Designing a minibinder against 1-acyl-sn-glycerol-3-phosphate acyltransferase

The target is 1-acyl-sn-glycerol-3-phosphate acyltransferase from the Terrabacteria group.

Target sequence: MMLRLARALLVRSAVRDVRTGLLSIAVTGQPPGGGAVLAANHGSWWDAYLIGLYARNTGFDVAVMMGDEQLRRFPFLRLVGAVPPRAVRTLADRARSGDWALIFPEGELRAGRGLASLHPGAEWVARRAEVPLVPVAIRVVMRGAAKPEAFIRFGAPVRPEQLAVALGSMLEELDRALDAADPARPLPGYRIVFDAQRFRRDRVGFAGRMLAFLTRPEGFRARPAGLGMKPRSGGARRGRRGRRGRRAYPGERGGQ

Starting binder: MIDLDIFYEIIDDFGFFDDDNPEDREEFKKDFEEDSDDFNPISDKETLEFLLNFLEFKMDTDPEYKPKLKKAYDKIEKKLKEIEK

Predicted structure:
């Protein structure tokens, strides 16, 4: 009972925050088709939400490494896939079993565009679990609309010594693309998986459609715990009325 | 039951429901009650501790959310103290 209630409330909270706080979510690259370590930069409080919701919509569960201070303050996060740094074996077991292990190797949320020095935890977990190490570049940016847009790029699997260069290169490419793009148009090469304007036009409530998707009897009961949460802090938040769910499916399964 | 009504009032204050869809609340209640035979969330210590912790998380991360959740927080805290006696 407790696990189902925690998941339901956290998912509804995340869906509400996305509906009211983001203009869009766009994705490119091939997500892993099985267990993996996702090594992501951490530039916004949205980052774990974005990966967690994307994973659930594509049939994967996520375990996220989260700092001891956050887990001490909010123990319920363990119910939904948060794992302390000392429990690296738990992350490795989750990845080996077919889940995504999400690690922010910078160790903390950072403002700015540069990539900080990387801790070796993601490499260790990937090696121990014998799964791919996948760099993931994330940006949440204001582009002239009243709400930010989120962009996610899944990279190709890398060897451990390549992670910092690969992730840094991916972020530089994403930043250059965003700097050069017309902010009134979709970013070339990215697929929109959530669009707030489309959700507002539909007659069916967003929460209702998302809830029906997430609570489908076979899907919801069968899913392991998986959403790591780092809620927005100081972000734009509105009591928005939404009547749409978006069945954002990222297209092809990551099938490599 | 009166305790379920109090629970739903508390959950409603979390702000999860789509105000444009009046069925959203009723769908939640139906699903929760079908899956929760004899479960009384307002009388279960572990559930109340979870709800407080969840609300602390939301209030810590969203200052605009804090005033909306204070009423719910106080109701849950009172119930938790009653159970711990």
């Amino acid at each position: 009972m407790m696990l189902r209630l925690a998941r339901a409330l956290l998912v509804r909270s995340a869906v509400r925050d996305v509906r009211t706080g983001l203009l869009s979510i766009a994705v490119t690259g091939q997500p892993p088709g099985g267990g993996a370590v996702l090594a992501a930069n951490h530039g916004s409080w949205w980052d774990a939400y974005l990966i967690g919701l994307y994973a659930r919509n594509t049939g994967f569960d996520v375990a996220v490494m989260m700092g001891d201070e956050q887990l001490r303050r909010f123990p319920f996060l363990r119910l939904v896939g948060a794992v302390p740094p000392r429990a690296v074996r738990t992350l490795a077991d989750r990845a080996r079993s077919g889940d995504w292990a999400l690690i922010f190797p910078e160790g903390e949320l950072r403002a700015g565009r540069g990539l900080a020095s990387l801790h070796p935890g993601a490499e260790w977990v990937a090696r121990r679990a014998e799964v791919p190490l996948v760099p993931v570049a994330i940006r949440v940016v204001m582009r002239g609309a009243a709400k930010p847009e989120a962009f996610i790029r899944f990279g190709a699997p890398v060897r451990p010594e390549q992670l910092a260069v690969a992730l840094g290169s991916m972020l530089e490419e994403l930043d250059r693309a965003l700097d050069a793009a017309d902010p009134a148009r979709p970013l070339p090469g990215y697929r929109i998986v959530f669009d707030a304007q489309r959700f507002r036009r539909d007659r069916v409530g967003f929460a209702g459609r998302m809830l029906a998707f997430l609570t489908r009897p076979e899907g919801f009961r069968a899913r392991p715990a998986g959403l790591g949460m780092k809620p927005r802090s100081g972000g734009a938040r509105r009591g928005r009325r939404g009547r749409r769910g978006r069945r954002a499916y990222p297209g092809e399964r990551g099938g490599q | 039951m009166i305790d379920l009504d109090i629970f739903y009032e508390i959950i409603d204050d979390f702000g999860f429901f789509d105000d444009d869809n009046p069925e959203d609340r009723e769908e939640f209640k139906k699903d929760f009650e079908e899956d929760s035979d004899d479960f009384n969330p307002i009388s279960d210590k572990e559930t109340l501790e979870f709800l407080l912790n969840f609300l602390e998380f939301k209030m810590d991360t969203d200052p605009e959310y804090k005033p909306k959740l204070k009423k719910a927080y106080d109701k849950i805290e009172k119930k938790l103290k009653e159970i711990e006696k």

All structures and outcomes here were computed, and none has been tested experimentally.

1. With Phe16→Leu/Asp31→Glu/Lys68→Gly, predicted affinity rose. In a binder loop, Leu16 kept phenylalanine's contacts with target Leu9 and Ser13 but left Arg12. Glu31, in helix 2, just reached target Arg4, Ala8 and Arg12, while position 68 stayed off the interface. The binder also shifted, bringing its Phe28 onto target Leu9. No single substitution could be credited, but the variant became the parent.

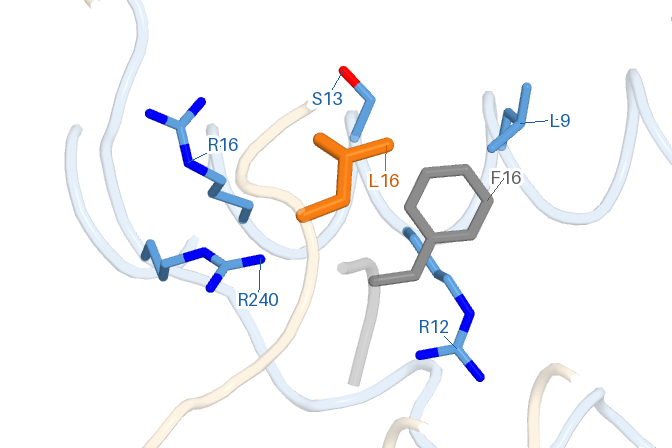
Phe16→Leu near target Leu9, Arg12 and Ser13, with the old side chain gray, the new one orange and target residues blue. Here and below, any dashes link polar atoms that lie close in one sampled model; only those that persist from model to model count as bonds in the text.

2. The model placed Phe28→Tyr/Glu31→Asp far below the parent. Phe28, in helix 2, had rested against target Ala8, Leu9 and Arg12, whereas both new residues only grazed Leu5. The added hydroxyl may have suited this partly greasy patch poorly, though the shorter acid could also have mattered.

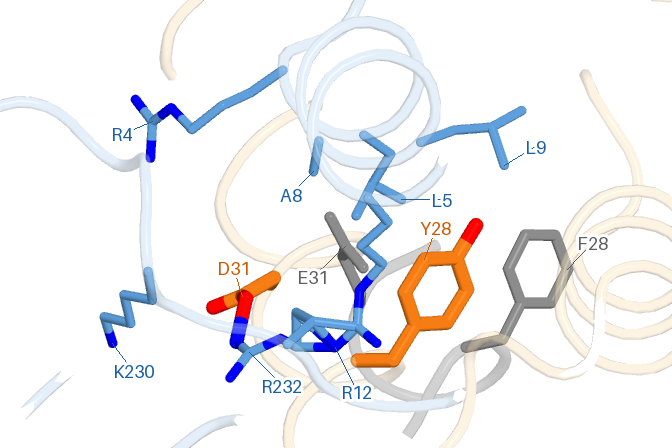
Phe28→Tyr/Glu31→Asp with target Leu5, Ala8, Leu9 and Arg12.

3. Phe32→Leu/Glu34→Ser/Asp62→Glu was expected to weaken binding. In helix 2, Leu32 kept target Leu5, lost Met1 and made a backbone hydrogen bond to Arg4, which position 34 still only brushed. Loop residue Glu62 approached target Asp17, a possible repulsion, and the binder's Leu16 and Phe28 both slipped off target Leu9.

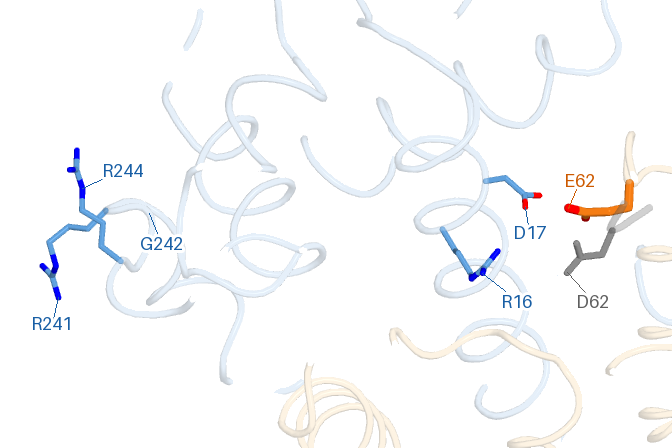
Asp62→Glu near target Arg16 and Asp17.

4. The Glu31→Phe/Glu64→Ile variant was predicted to associate about as readily as the parent, which was retained. Phe31 lay against target Arg4, while the loop substitution at 64 removed a salt bridge to target Arg241. Gain and loss may have cancelled.

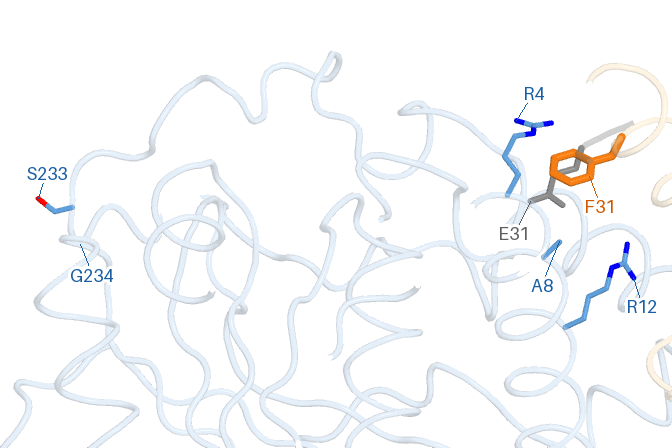
Glu31→Phe with target Arg4, Ala8 and Arg12.

5. For Phe14→Met, modelled binding improved, giving a new parent. The helix 1 phenylalanine had touched target Leu9, yet methionine found no lasting partner. Any benefit was probably indirect: as the binder shifted, its Ile11 reached target Leu9, its Leu16 backbone hydrogen-bonded to target Arg12, and its Phe28 exchanged target Ala8 and Leu9 for Phe220.

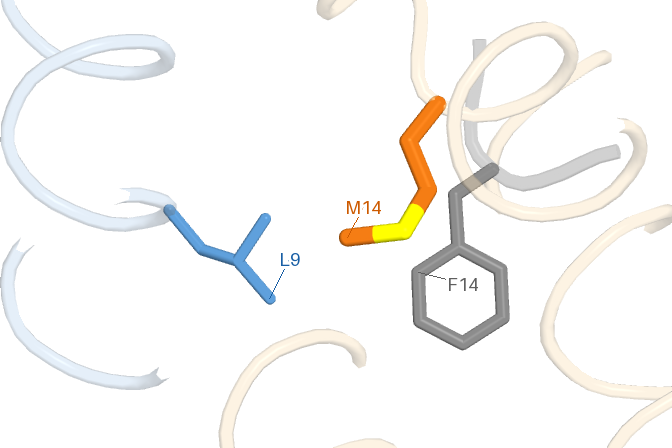
Phe14→Met beside target Leu9.

6. Predicted affinity fell with Phe57→Ala/Lys66→Gln. Phe57, in helix 3, had met a hydrophobic cluster of target Phe74, Phe76 and Leu77. Alanine reached only the two rings and presumably buried less surface. Position 66 touched nothing in either form, but helix 2 lost its hold on target Phe220.

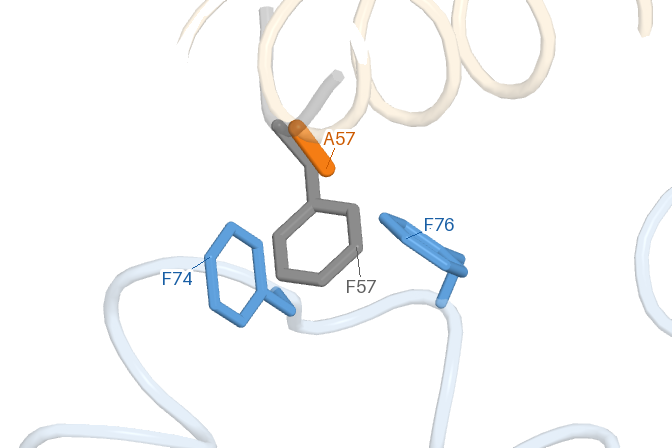
Phe57→Ala with target Phe74 and Phe76, the old binder overlaid on the new pose.

7. Phe17→Leu/Asp35→Glu/Glu56→Ala ranked far beneath the parent in the predictions. Positions 17 and 56 remained marginal contacts. Loop residue 35 left target Phe220 and Arg221 for a salt bridge with Arg4, and helix 2 again let go of target Phe220. The new charge pair apparently could not compensate.

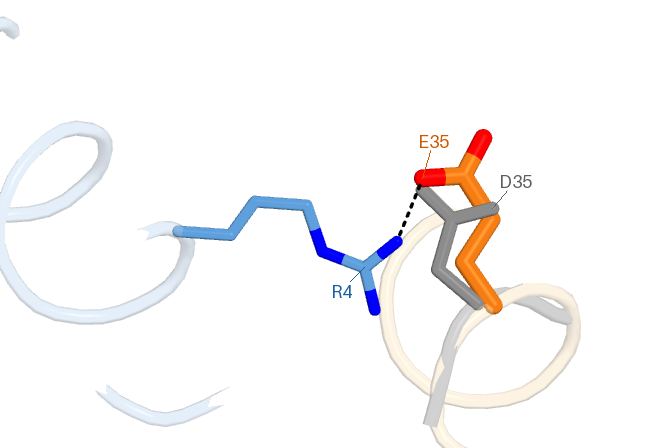
Asp35→Glu with target Arg4, the old binder overlaid on the new pose.

8. Adding Asp18→Tyr/Asn53→Trp/Thr61→Phe was expected to make binding much weaker. Asn53, in helix 3, had hydrogen-bonded to the backbone of target Arg73 and Phe76. Tryptophan kept only packing, against target Phe74 and Phe76. Tyr18 gave up a salt bridge to target Arg19 for a backbone hydrogen bond to Arg16, and Phe61 added target Tyr49 to its Trp45 contact. Extra aromatic surface seemed a poor trade for those polar interactions.

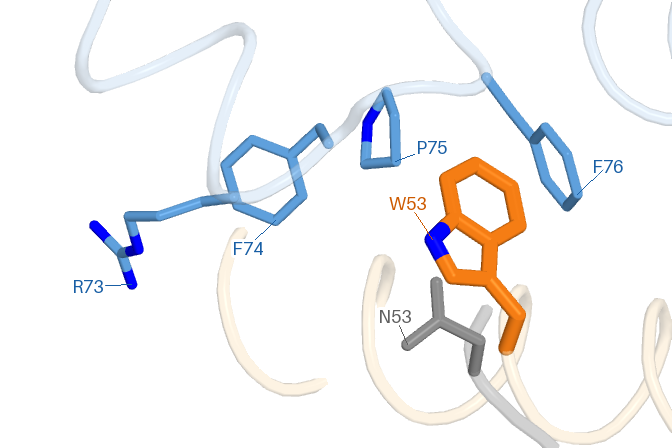
Asn53→Trp with target Arg73, Phe74, Pro75 and Phe76, the old binder overlaid on the new pose.

9. The Phe28→Glu/Asn53→Met variant associated less readily in the model and took a different pose. Glu28 formed a salt bridge with target Arg12 but lost Phe220. Met53 touched only target Pro75, its side chain unable to make asparagine's hydrogen bonds. Either loss could have been responsible.

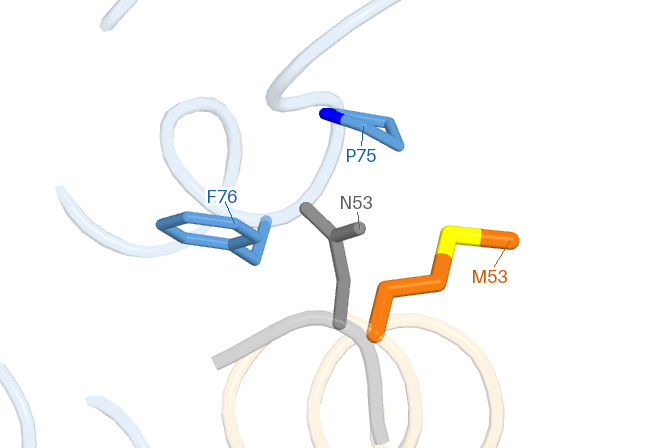
Asn53→Met with target Pro75 and Phe76, the old binder overlaid on the new pose.

10. With Glu31→Lys, predicted binding deteriorated. Glutamate had contacted target Gly219 and Phe220 and hydrogen-bonded to the latter's backbone, while lysine met only Pro217. Along with that lost bond, a positive charge may have been unwelcome on so arginine-rich a target.

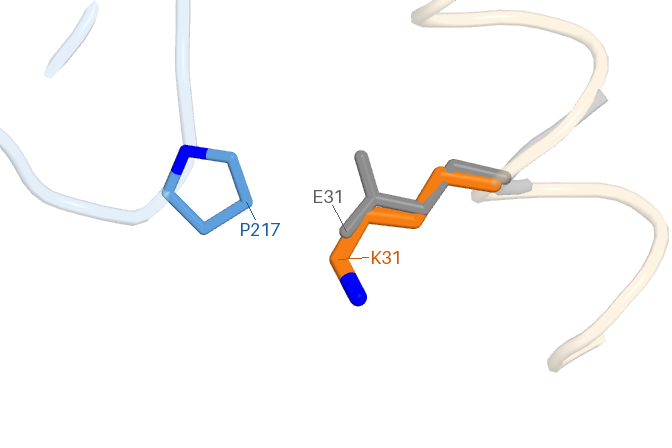
Glu31→Lys with target Pro217, the old binder overlaid on the new pose.

11. Computed affinity increased with Phe32→Val/Ile42→Met, and this variant became the parent. The binder adopted a different pose, in which position 32 left target Phe220 for Arg4 and Leu5. Where isoleucine had made no stable contact, loop residue Met42 reached target Leu3, Arg78 and Leu79. Its long, flexible side chain plausibly helped bridge two target helices, although neither substitution was tested alone.

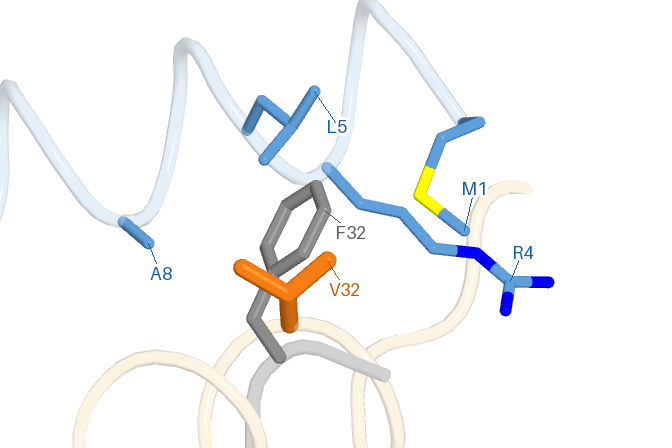
Phe32→Val with target Met1, Arg4, Leu5 and Ala8.

12. The model put Asp20→Asn/Asp35→Gln/Phe50→Leu roughly level with the parent, which stayed. Gln35 replaced a salt bridge to target Arg7 with hydrogen bonds to Arg4, and position 20 remained free. In helix 3, Leu50 covered the same target residues as phenylalanine (Pro75, Phe76, Arg78 and Leu79), suggesting that this site did not require a ring.

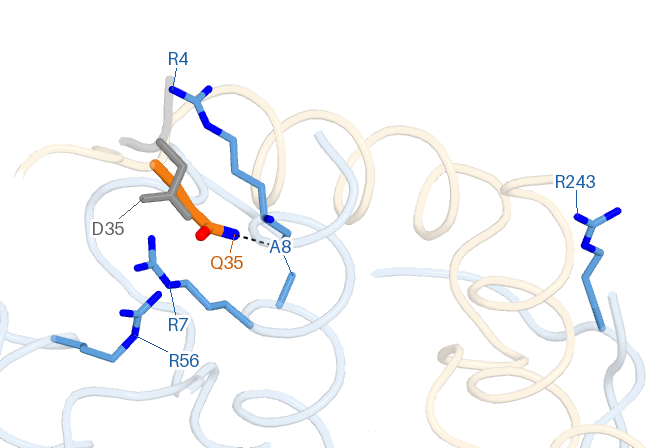
Asp35→Gln with target Arg4 and Arg7.

13. Glu34→Ser/Asp35→Asn/Asn40→Asp was expected to loosen binding greatly, and the pose changed. Position 34 had no regular partner, and Asn35 hydrogen-bonded to target Arg4 but lost the Arg7 salt bridge. Loop residue Asn40 had touched target Leu3 and hydrogen-bonded to the backbone of Arg78, whereas aspartate met only Met1. Since Gln35 had been tolerated without that salt bridge, position 40 was the likelier cause.

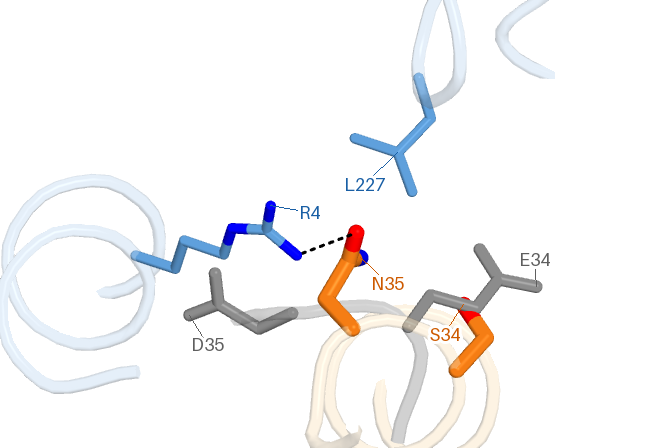
Glu34→Ser/Asp35→Asn with target Arg4, the old binder overlaid on the new pose.

14. The Phe39→Pro/Tyr65→Arg variant was predicted to associate far less readily, in another pose. Both sites lay in binder loops. Proline lost phenylalanine's contacts with target Arg94 and Ser97 and may have constrained the backbone. Arg65 still lay against target Arg16, but now paired like charges.

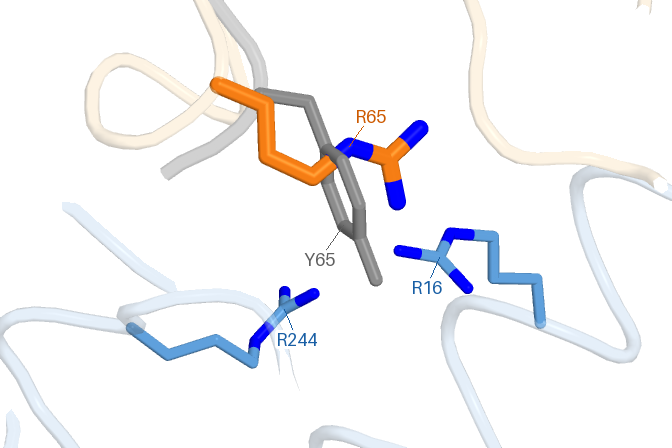
Tyr65→Arg with target Arg16, the old binder overlaid on the new pose.

15. For Asp3→Ile/Asn40→Glu/Glu64→Tyr, modelled binding worsened sharply and the pose changed. In helix 1, Ile3 scarcely reached target Met2, which aspartate had lain against, and position 64 remained uninvolved. Glu40 only skimmed target Leu3 and lost the bond to the Arg78 backbone, perhaps because an acid cannot donate hydrogen bonds as an amide does.

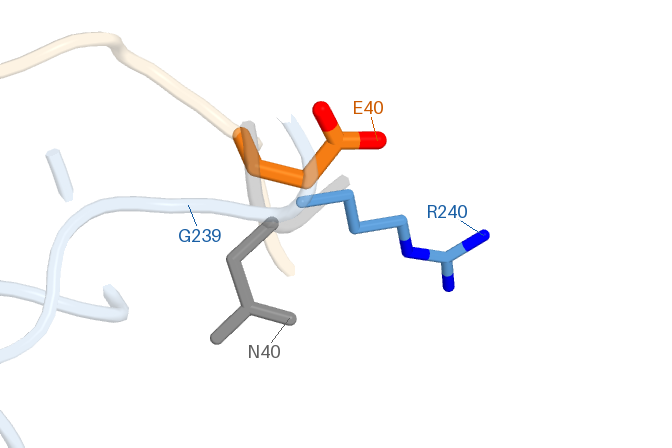
Asn40→Glu with target Gly239 and Arg240, the old binder overlaid on the new pose.

The best design was variant 11, carrying Phe14→Met/Phe16→Leu/Asp31→Glu/Phe32→Val/Ile42→Met/Lys68→Gly. It was predicted to bind far better than the starting design, with a confidently modelled interface.

Final binder: MIDLDIFYEIIDDMGLFDDDNPEDREEFKKEVEEDSDDFNPMSDKETLEFLLNFLEFKMDTDPEYKPGLKKAYDKIEKKLKEIEK

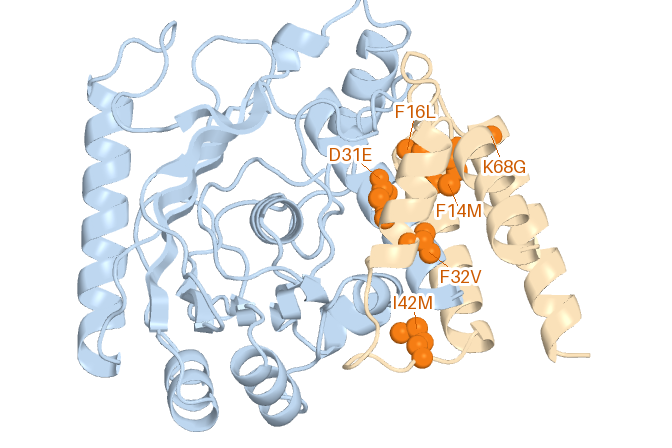
The final complex, with the target pale blue, the binder pale orange and side chains that differ from the start shown as orange spheres.

The predictions favor hydrophobic cover for two target patches. Binder Phe7, Ile11, Met14, Leu16, Phe28 and Val32 lined the target's N-terminal helix around Leu5, Leu9 and Ser13. Binder Met42, Phe or Leu at 50, Leu51 and Phe57 covered target Phe74 to Leu79, with binder Phe54 spanning both patches.

Around this core, the predictions favor acids facing target arginines: binder Asp24 and Glu31 at Arg12, Asp37 at Arg4, and Asp35 at Arg7, though Gln35 was tolerated. They also favor asparagines at binder positions 40 and 53 to hydrogen-bond to the target backbone, and the rings of binder Phe39 and Tyr65 against target Arg94 and Arg16.

Things to avoid appear to be positive charge at binder position 31 or 65, polar groups at 28, a small side chain at 57, proline at 39, and replacing either asparagine. Of these, only Lys31 was tested alone, so the rest remain inferences from combined substitutions.